# Designing a minibinder against an Actinomycetes nucleotidyltransferase family protein

A tryptophan sits on a helix at one end of this binding site, among other aromatic rings and several charged side chains. The site continues across a set of strands to further hydrophobic patches. The target is a nucleotidyltransferase family protein from Actinomycetes, and the binder is a 66-residue minibinder with three helices. Every structure and binding effect described here is a computational prediction, not a measurement.

Target sequence: MPPTARELAAGPCTGADPGVKDADLFYFDPDTSWAAEDAVIRRGAELFAGVDAPVEIRNEARVHLWYADRFGVPAPPFRDCADAIDHFAAVCCCLGVTLDGDRPRVYAPFGLDDLFGLVVRPNRRLATREAYEAKAARWSAVWPELTVLPYDA

Starting binder: DEDFEELLEFYEKHFGSKEFFLEILKLMKKREDDHPELILNMVFGGSFSDDYREYRRENYGDDDDN

Backbone model:
């Protein structure tokens, strides 16, 4: 199978593929203080110190503290990480990978068909048009094979 | 986990390598007991982390420490 436009643009030998190397890690702690999150992030930075790519760690219990200021609508205080994942702006992004002992487990509340089909579909449970369209535009610039569905579709 | 194996194939096909994904998972396994259990998303900043990063940038300028 021929390489995708994304593979050709990034080149397996020419440099890092920006979309592949961004790891978003998250957890859920009802202690929403900045200091508690900062401590987790610093401990995580030690764990991931050898990784040659951005690694982001955030407490999903904090989302409702800033979301309305950013987007003009309130986010619910999430009950756990699964609840937060249910509210990501695009269906294809609603997934999380955890470890159950040594076994990887996938949480994908809406399935993986959109991801595997390269379809960006709005998840209107929370995301505004602005939030969805900004993400979709940024992703399409890097990954032009994506099929982006309109927010009102 | 059948979904996990399909994700590995997806990363290999479209990103040229599953090794970074596996490296992150391996490091997650090494976490200390008092560090919270982490969940990984590697779909183009599809999580709220990207939104928070933009929020900080617009309200506080440069994207600095966490």
């Amino acid at each position: 199978m021929p390489p995708t436009a994304r593979e050709l643009a990034a080149g397996p030998c020419t440099g890092a593929d920006p979309g592949v190397k961004d790891a978003d890690l998250f957890y859920f702690d009802p202690d929403t203080s900045w200091a508690a999150e900062d401590a987790v992030i610093r401990r995580g930075a030690e764990l991931f110190a050898g990784v040659d790519a951005p690694v982001e760690i955030r407490n999903e219990a904090r989302v409702h503290l800033w979301y309305a200021d950013r987007f003009g609508v309130p986010a619910p205080p999430f009950r756990d990480c699964a609840d937060a994942i249910d509210h990501f702006a695009a269906v294809c992004c609603c997934l999380g990978v955890t470890l159950d002992g040594d076994r990887p487990r996938v949480y994908a509340p809406f399935g993986l068909d959109d991801l595997f089909g390269l379809v960006v579909r709005p998840n209107r449970r929370l995301a505004t048009r602005e939030a969805y369209e900004a993400k979709a535009a940024r992703w399409s610039a890097v990954w032009p094979e994506l099929t982006v569905l309109p927010y009102d579709a | 986990d059948e979904d996990f194996e399909e994700l590995l194939e997806f990363y290999e096909k479209h990103f040229g390598s599953k090794e970074f994904f596996l490296e992150i998972l391996k490091l997650m396994k090494k976490r200390e007991d008092d560090h919270p259990e982490l969940i990984l998303n590697m779909v183009f900043g599809g999580s709220f982390s990207d939104d928070y990063r933009e929020y900080r940038r617009e309200n506080y300028g440069d994207d600095d420490d966490n």

The binder's first two helices lie against mostly hydrophobic target surface, and a long loop then pairs with the target's strands. The third helix sits beside target Trp66. Each mutant is built on the baseline, the best design up to that point, and compared with it. Replacements always refer to the binder.

Mutant 1. A quick computational pass on L27A with E54M suggests the pair is binding-neutral. In the binder's second helix, Ala27 still reaches target Phe48, as leucine does. In the third, Glu54 only grazes target Arg70, and methionine is similarly peripheral. Little changes at either contact, and the starting design remains the baseline.

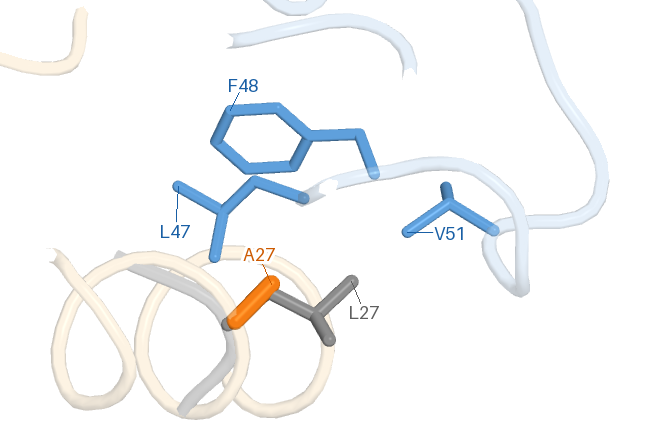
L27A beside target Leu47, Phe48 and Val51, with the old side chain in gray, the new one in orange and target residues in blue. Each close-up shows one of several predicted models, with close polar atoms joined by dashes; only those that persist from model to model count as bonds in the text.

Mutant 2. Within the binder, the F15R and I39D changes decrease predicted affinity for the target. Phe15, in the first helix, rests against target Arg6, Val20 and Trp143, whereas arginine makes backbone hydrogen bonds and a salt bridge to target Asp22. Loop residue Ile39 pairs its backbone with target Phe26 and packs against Phe26, Cys81 and Gly96. Aspartate has only a hydrogen bond to target Thr98, and the binder shifts. The new polar contacts probably cannot repay the lost packing.

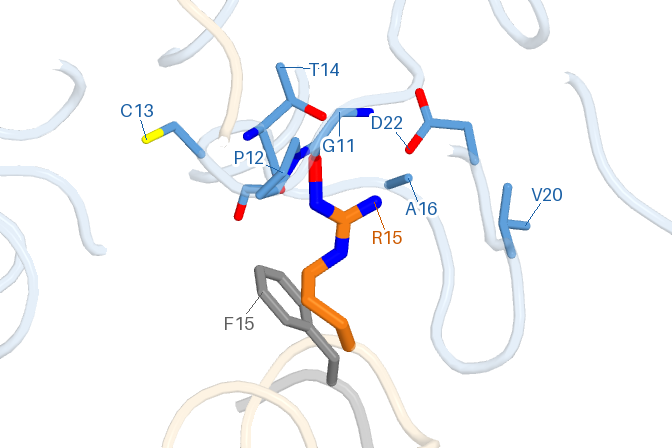
F15R with target Pro12, Thr14, Val20 and Asp22.

Mutant 3. The M28R/D50K variant is predicted to bind less avidly than the baseline. Met28, in the second helix, nestles against target Leu25 and Phe48, while arginine hydrogen-bonds to Thr98 instead. In the third helix, reversing the charge of Asp50 trades salt bridges with target Lys135 and Arg138 for one with Asp17. Either mismatch could be responsible.

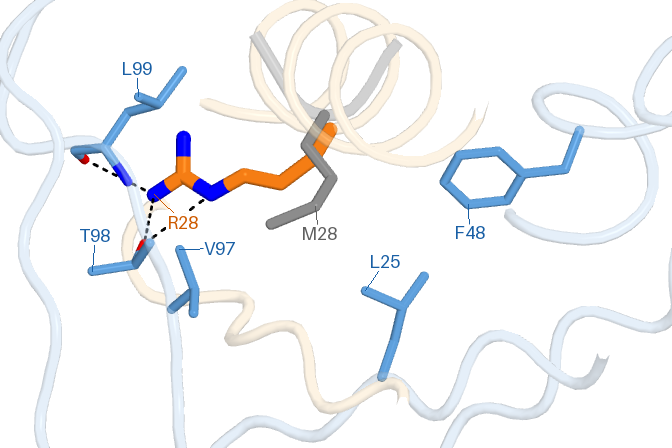
M28R with target Leu25, Phe48 and Thr98.

Mutant 4. In the model, K29D with R53A seems binding-neutral. Aspartate at 29 keeps the second helix in touch with target Leu99 but gives up lysine's salt bridge to Asp102. Alanine at 53, in the third helix, loses arginine's bridge to target Asp24. Both ion pairs appear dispensable in this pose, and the baseline stays.

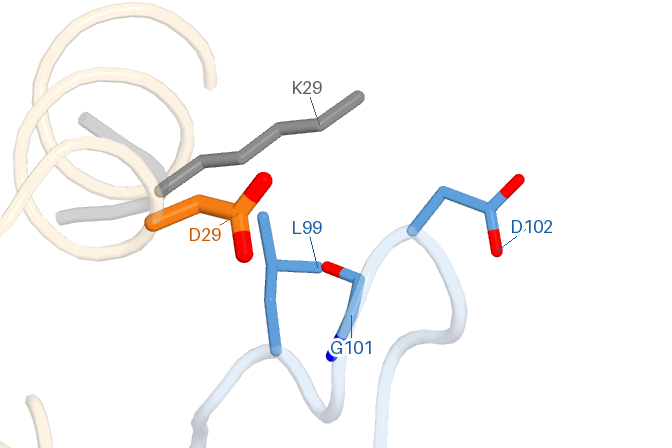
K29D with target Leu99, Gly101 and Asp102.

Mutant 5. Together, V43A and Y52E leave computed affinity essentially unaltered. In the loop, Ala43 retains valine's contacts with target Cys93 and Leu95 but no longer reaches Leu115. Tyr52, in the third helix, lies against target Arg58 and Trp66. Glutamate keeps contact with Trp66, hydrogen-bonds to it and pairs with target Arg62, though it approaches the like-charged Glu37. Gains and losses may cancel, and neither replacement is kept.

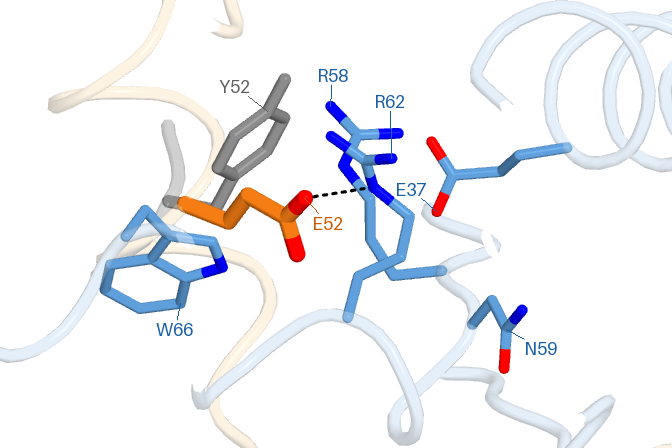
Y52E with target Glu37, Arg58, Arg62 and Trp66.

Mutant 6. The E37I/G46L variant is expected to bind less avidly than the baseline. Loop position 37 has little target contact with either side chain. Gly46 lies loosely near target Asp24, Phe88 and Lys135, whereas leucine presses against Trp139 and Val142. Binder His35 meanwhile loses its hydrogen bonds to the target backbone. The loop may need glycine's small size or flexibility, although G46L is not tested alone.

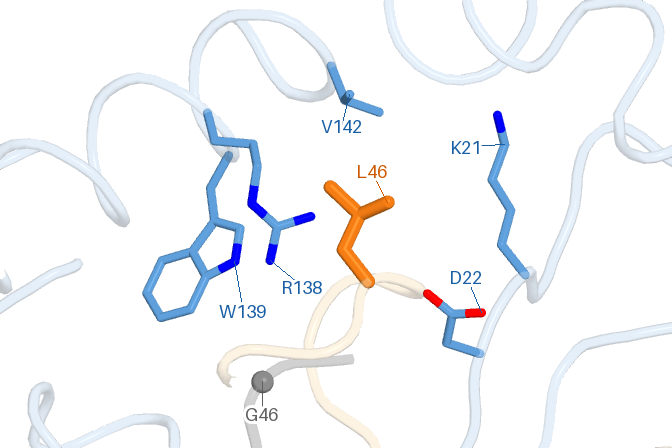
G46L near target Trp139 and Val142, with the old binder laid onto the new pose.

Mutant 7. A modelled pass on I39R with Y52E suggests the pair hurts binding. Arg39 touches target Thr98 but loses isoleucine's packing and backbone pairing with Phe26, and the binder moves. Glu52 behaves as in mutant 5, where it is tolerated, so the long, charged side chain at 39 is the likelier cause.

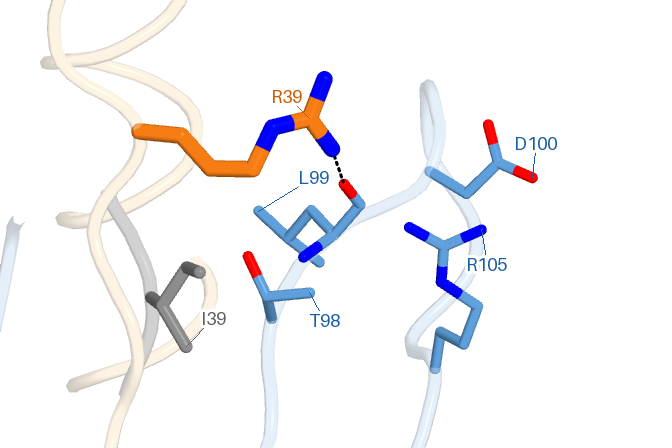
I39R near target Thr98, Leu99, Asp100 and Arg105, with the old binder laid onto the new pose.

Mutant 8. The I24L and I39G changes lower predicted affinity. In the second helix, Leu24 holds on to target Phe48 and Val51 but loses Ala23. Gly39 only brushes target Phe26 and Tyr27, and the pose shifts again. Taken with the aspartate and arginine results, this hints that position 39 prefers a hydrophobic, beta-branched residue, the kind that favors an extended backbone.

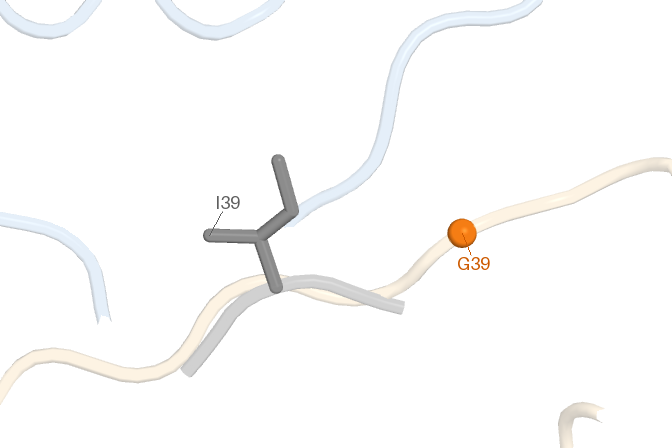
I39G, with the old binder laid onto the new pose and no target residue close enough to draw.

Mutant 9. The E23F/Y52W variant is predicted to bind about as well as the baseline. Phe23, in the second helix, packs against target Val51, which glutamate hardly reaches. Trp52 lies on target Arg58 and Trp66, just as tyrosine does. The extra aromatic surface brings no evident benefit and is not kept.

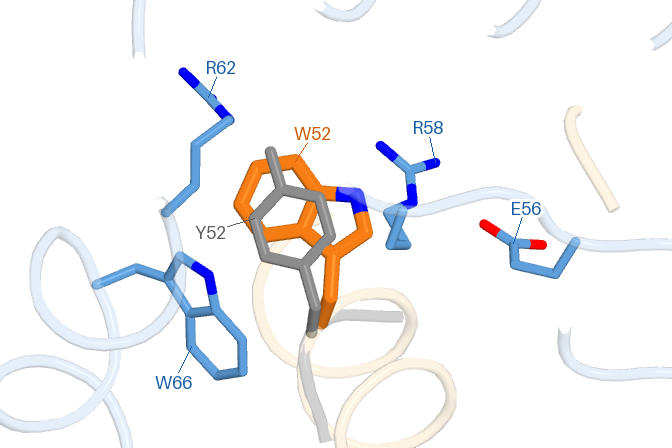
Y52W with target Glu56, Arg58, Arg62 and Trp66.

Mutant 10. By computation, L40S with D50N seems to hurt binding severely. Leu40 ties the loop down by packing against target Ala23 and Leu25 and pairing its backbone with Val97. Serine makes no lasting contact. Uncharged Asn50 forfeits the salt bridges to target Lys135 and Arg138, and the binder shifts. Losing a hydrophobic anchor and a charged one together may explain the size of the drop.

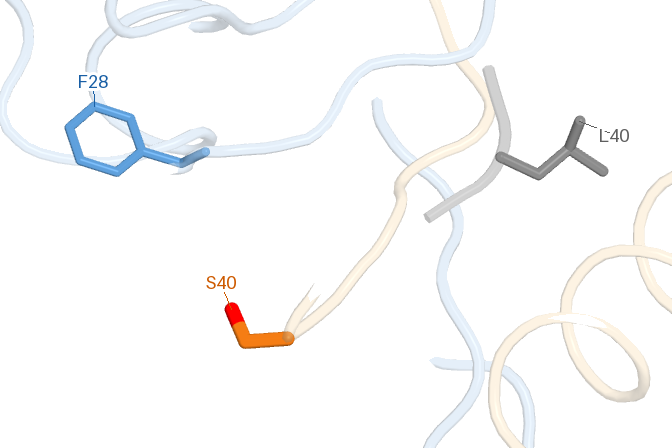
L40S near target Phe28, with the old binder laid onto the new pose.

Mutant 11. The F20H and D34T changes do not appreciably alter modelled affinity. At the start of the second helix, Phe20 covers target Val20, Lys21, Ala23, Val51 and Ala53, a patch that histidine merely skims. At the far end, Thr34 loses aspartate's salt bridge to target Arg43. The contacts do not explain why these losses are tolerated. The baseline is unchanged.

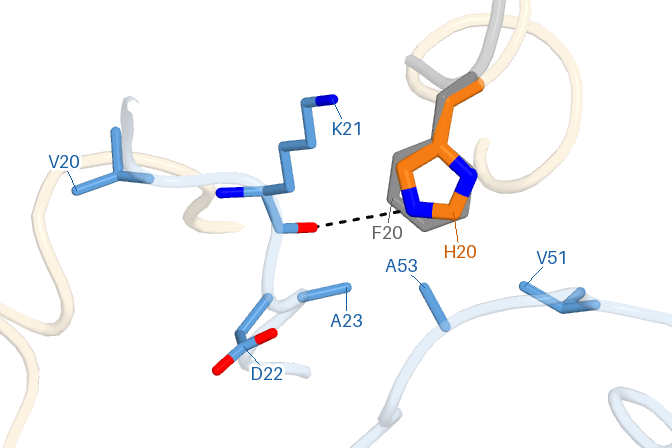
F20H with target Val20, Lys21, Ala23, Val51 and Ala53.

Mutant 12. The N41K/N66E variant is expected to bind less avidly than the baseline. Loop residue Asn41 hydrogen-bonds to the backbone of target Cys93 and Leu95. Lysine keeps the backbone pairing with target Asp24 but drops those bonds and brings positive charge near Arg58. At the binder's C-terminus, Glu66 loses asparagine's hydrogen bond to that same arginine. Either change could contribute.

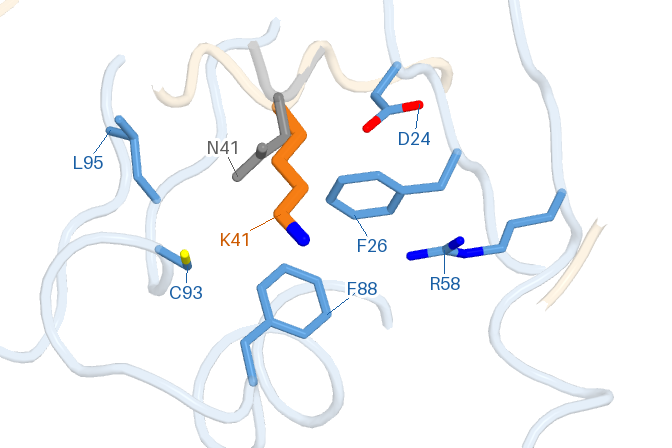
N41K with target Asp24, Phe26, Arg58, Cys93 and Leu95.

Mutant 13. A computational look at D1N with P36I suggests no real effect on binding. The N-terminal residue moves its hydrogen bond from the backbone of target Val106 to that of Pro104. In the loop, Ile36 keeps proline's contact with target Tyr27 but not with Val40. Neither replacement is carried forward.

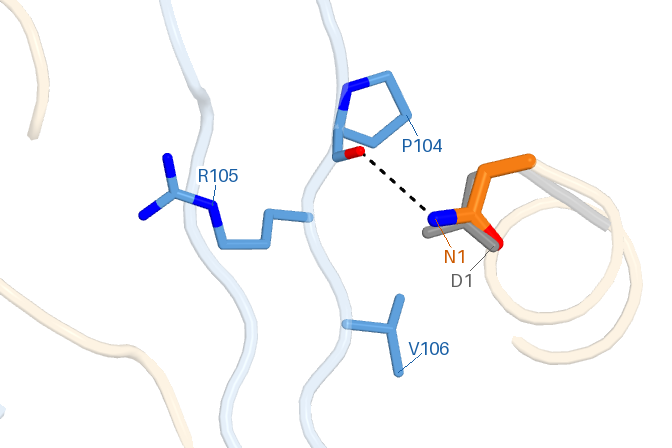
D1N with target Pro104, Arg105 and Val106.

Mutant 14. Within the binder, the D34E and S49V changes increase predicted affinity. The longer Glu34 keeps the salt bridge to target Arg43 and also packs against it. In the third helix, Ser49 touches only target Asp24, while valine spans Asp24, Phe26, Glu56 and Arg58. Its methyl groups plausibly fill space between the ring and the stems of the charged side chains. The pose shifts, and this mutant becomes the baseline.

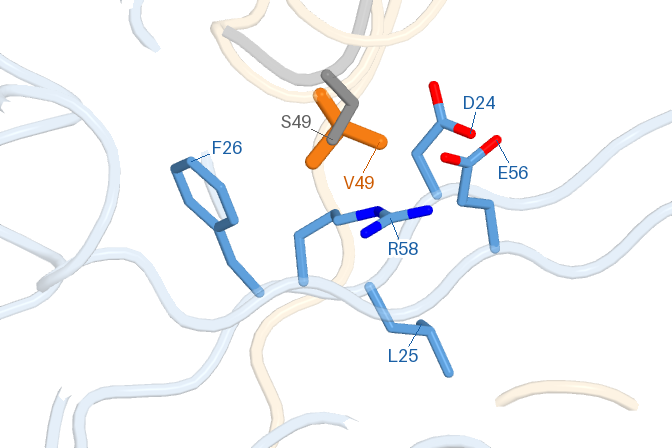
S49V with target Asp24, Phe26, Glu56 and Arg58.

Mutant 15. The V49S/E54D variant is predicted to bind far less avidly than the new baseline. Serine makes only glancing contacts in valine's place, and binder Arg53 and Arg56 lose their salt bridges to target Asp24 and Glu56. Asp54 keeps the bridge that glutamate now makes to target Arg138 and adds one to Arg70. This points to the loss of Val49 as the main cost, without isolating it.

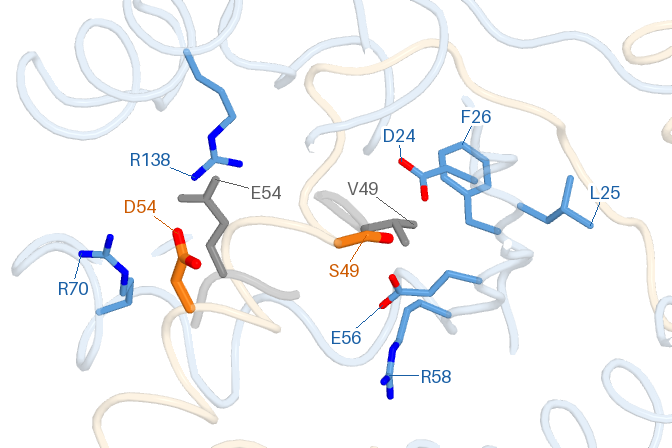
V49S and E54D with target Asp24, Phe26, Glu56, Arg58, Arg70 and Arg138.

Mutant 16. In the model, F48V with D51E seems to hurt binding. Binder Phe48, in the third helix, fills a pocket lined by target Phe26, Val63, Tyr67, Phe78, Ala84, His87, Phe88 and Leu126. Valine reaches only target Arg58. Glu51 keeps aspartate's contact with target Phe71 but loses Trp66 and the salt bridge to Lys135, and the binder moves. The vacated pocket is probably the greater loss.

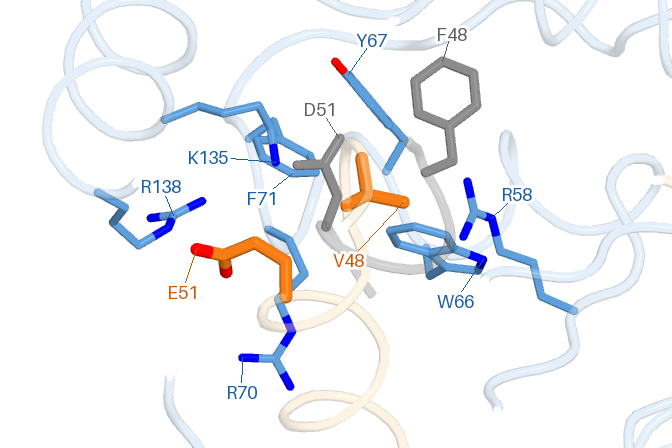
F48V and D51E with target Arg58, Trp66, Tyr67, Phe71 and Lys135.

Mutant 17. The G16K and I39V changes raise computed affinity. Position 16, between the first two helices, only skirts target Lys21 as either glycine or lysine. In this baseline's pose, Ile39 already has just slight contact with target Phe26, Tyr27 and Thr98, and valine is no different. The contacts do not account for the gain, though valine preserves the beta-branched, hydrophobic character at 39. Both replacements are kept.

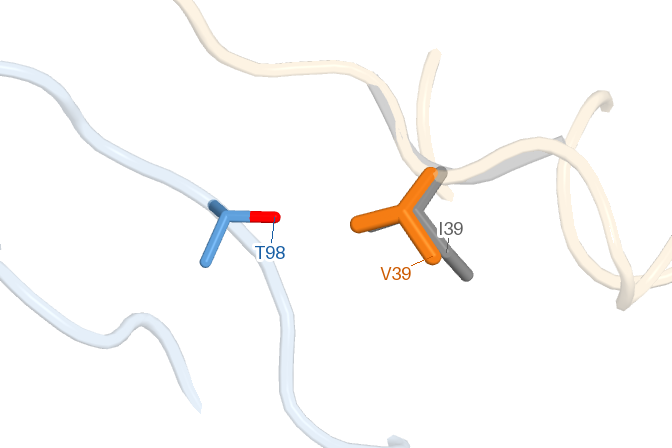
I39V with target Thr98.

Mutant 17 is the best design overall, carrying G16K, D34E, I39V and S49V. It is predicted to bind better than the starting design, with a confidently modelled interface.

Final binder: DEDFEELLEFYEKHFKSKEFFLEILKLMKKREDEHPELVLNMVFGGSFVDDYREYRRENYGDDDDN

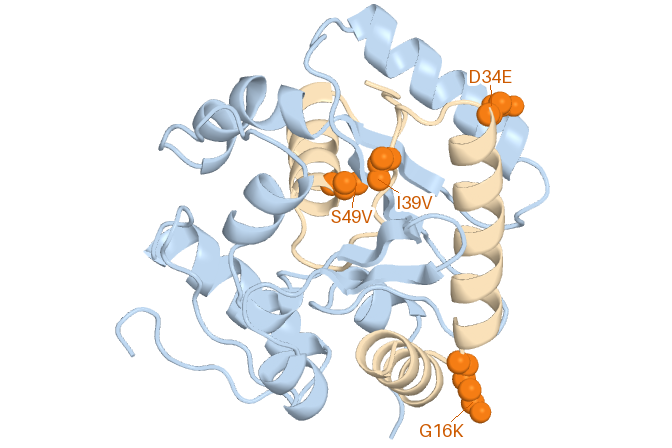
The final complex, with the target in pale blue, the binder in pale orange and side chains that differ from the start as orange spheres.

## What the predictions favor

Most of the evidence comes from paired replacements, so preferences at single positions are inferences. In the binder's third helix, the predictions favor a large aromatic residue at 48 for the pocket around target Tyr67 and Phe88, and valine at 49 against target Phe26. They also favor aspartates at 50 and 51, facing target Arg138 and Lys135. Position 52, beside target Trp66, accepts tyrosine, tryptophan or glutamate.

The binder's loop pairs with the target's strands. In the final model it has slid along them, so that Asn41, Met42 and Val43 bond to the backbones of target Phe26, Val97 and Asp24, respectively. The favored loop has valine or isoleucine at 39, leucine at 40, asparagine at 41 and glycine at 46. In the first two helices, the better designs retain hydrophobic Phe15 and Met28, and Glu34 suits target Arg43.

The predictions argue against charge or glycine at 39, arginine at 15 or 28, serine at 40 or 49, and lysine at 41. They likewise disfavor bulk at 46, a small side chain at 48 and loss of the negative charge at 50.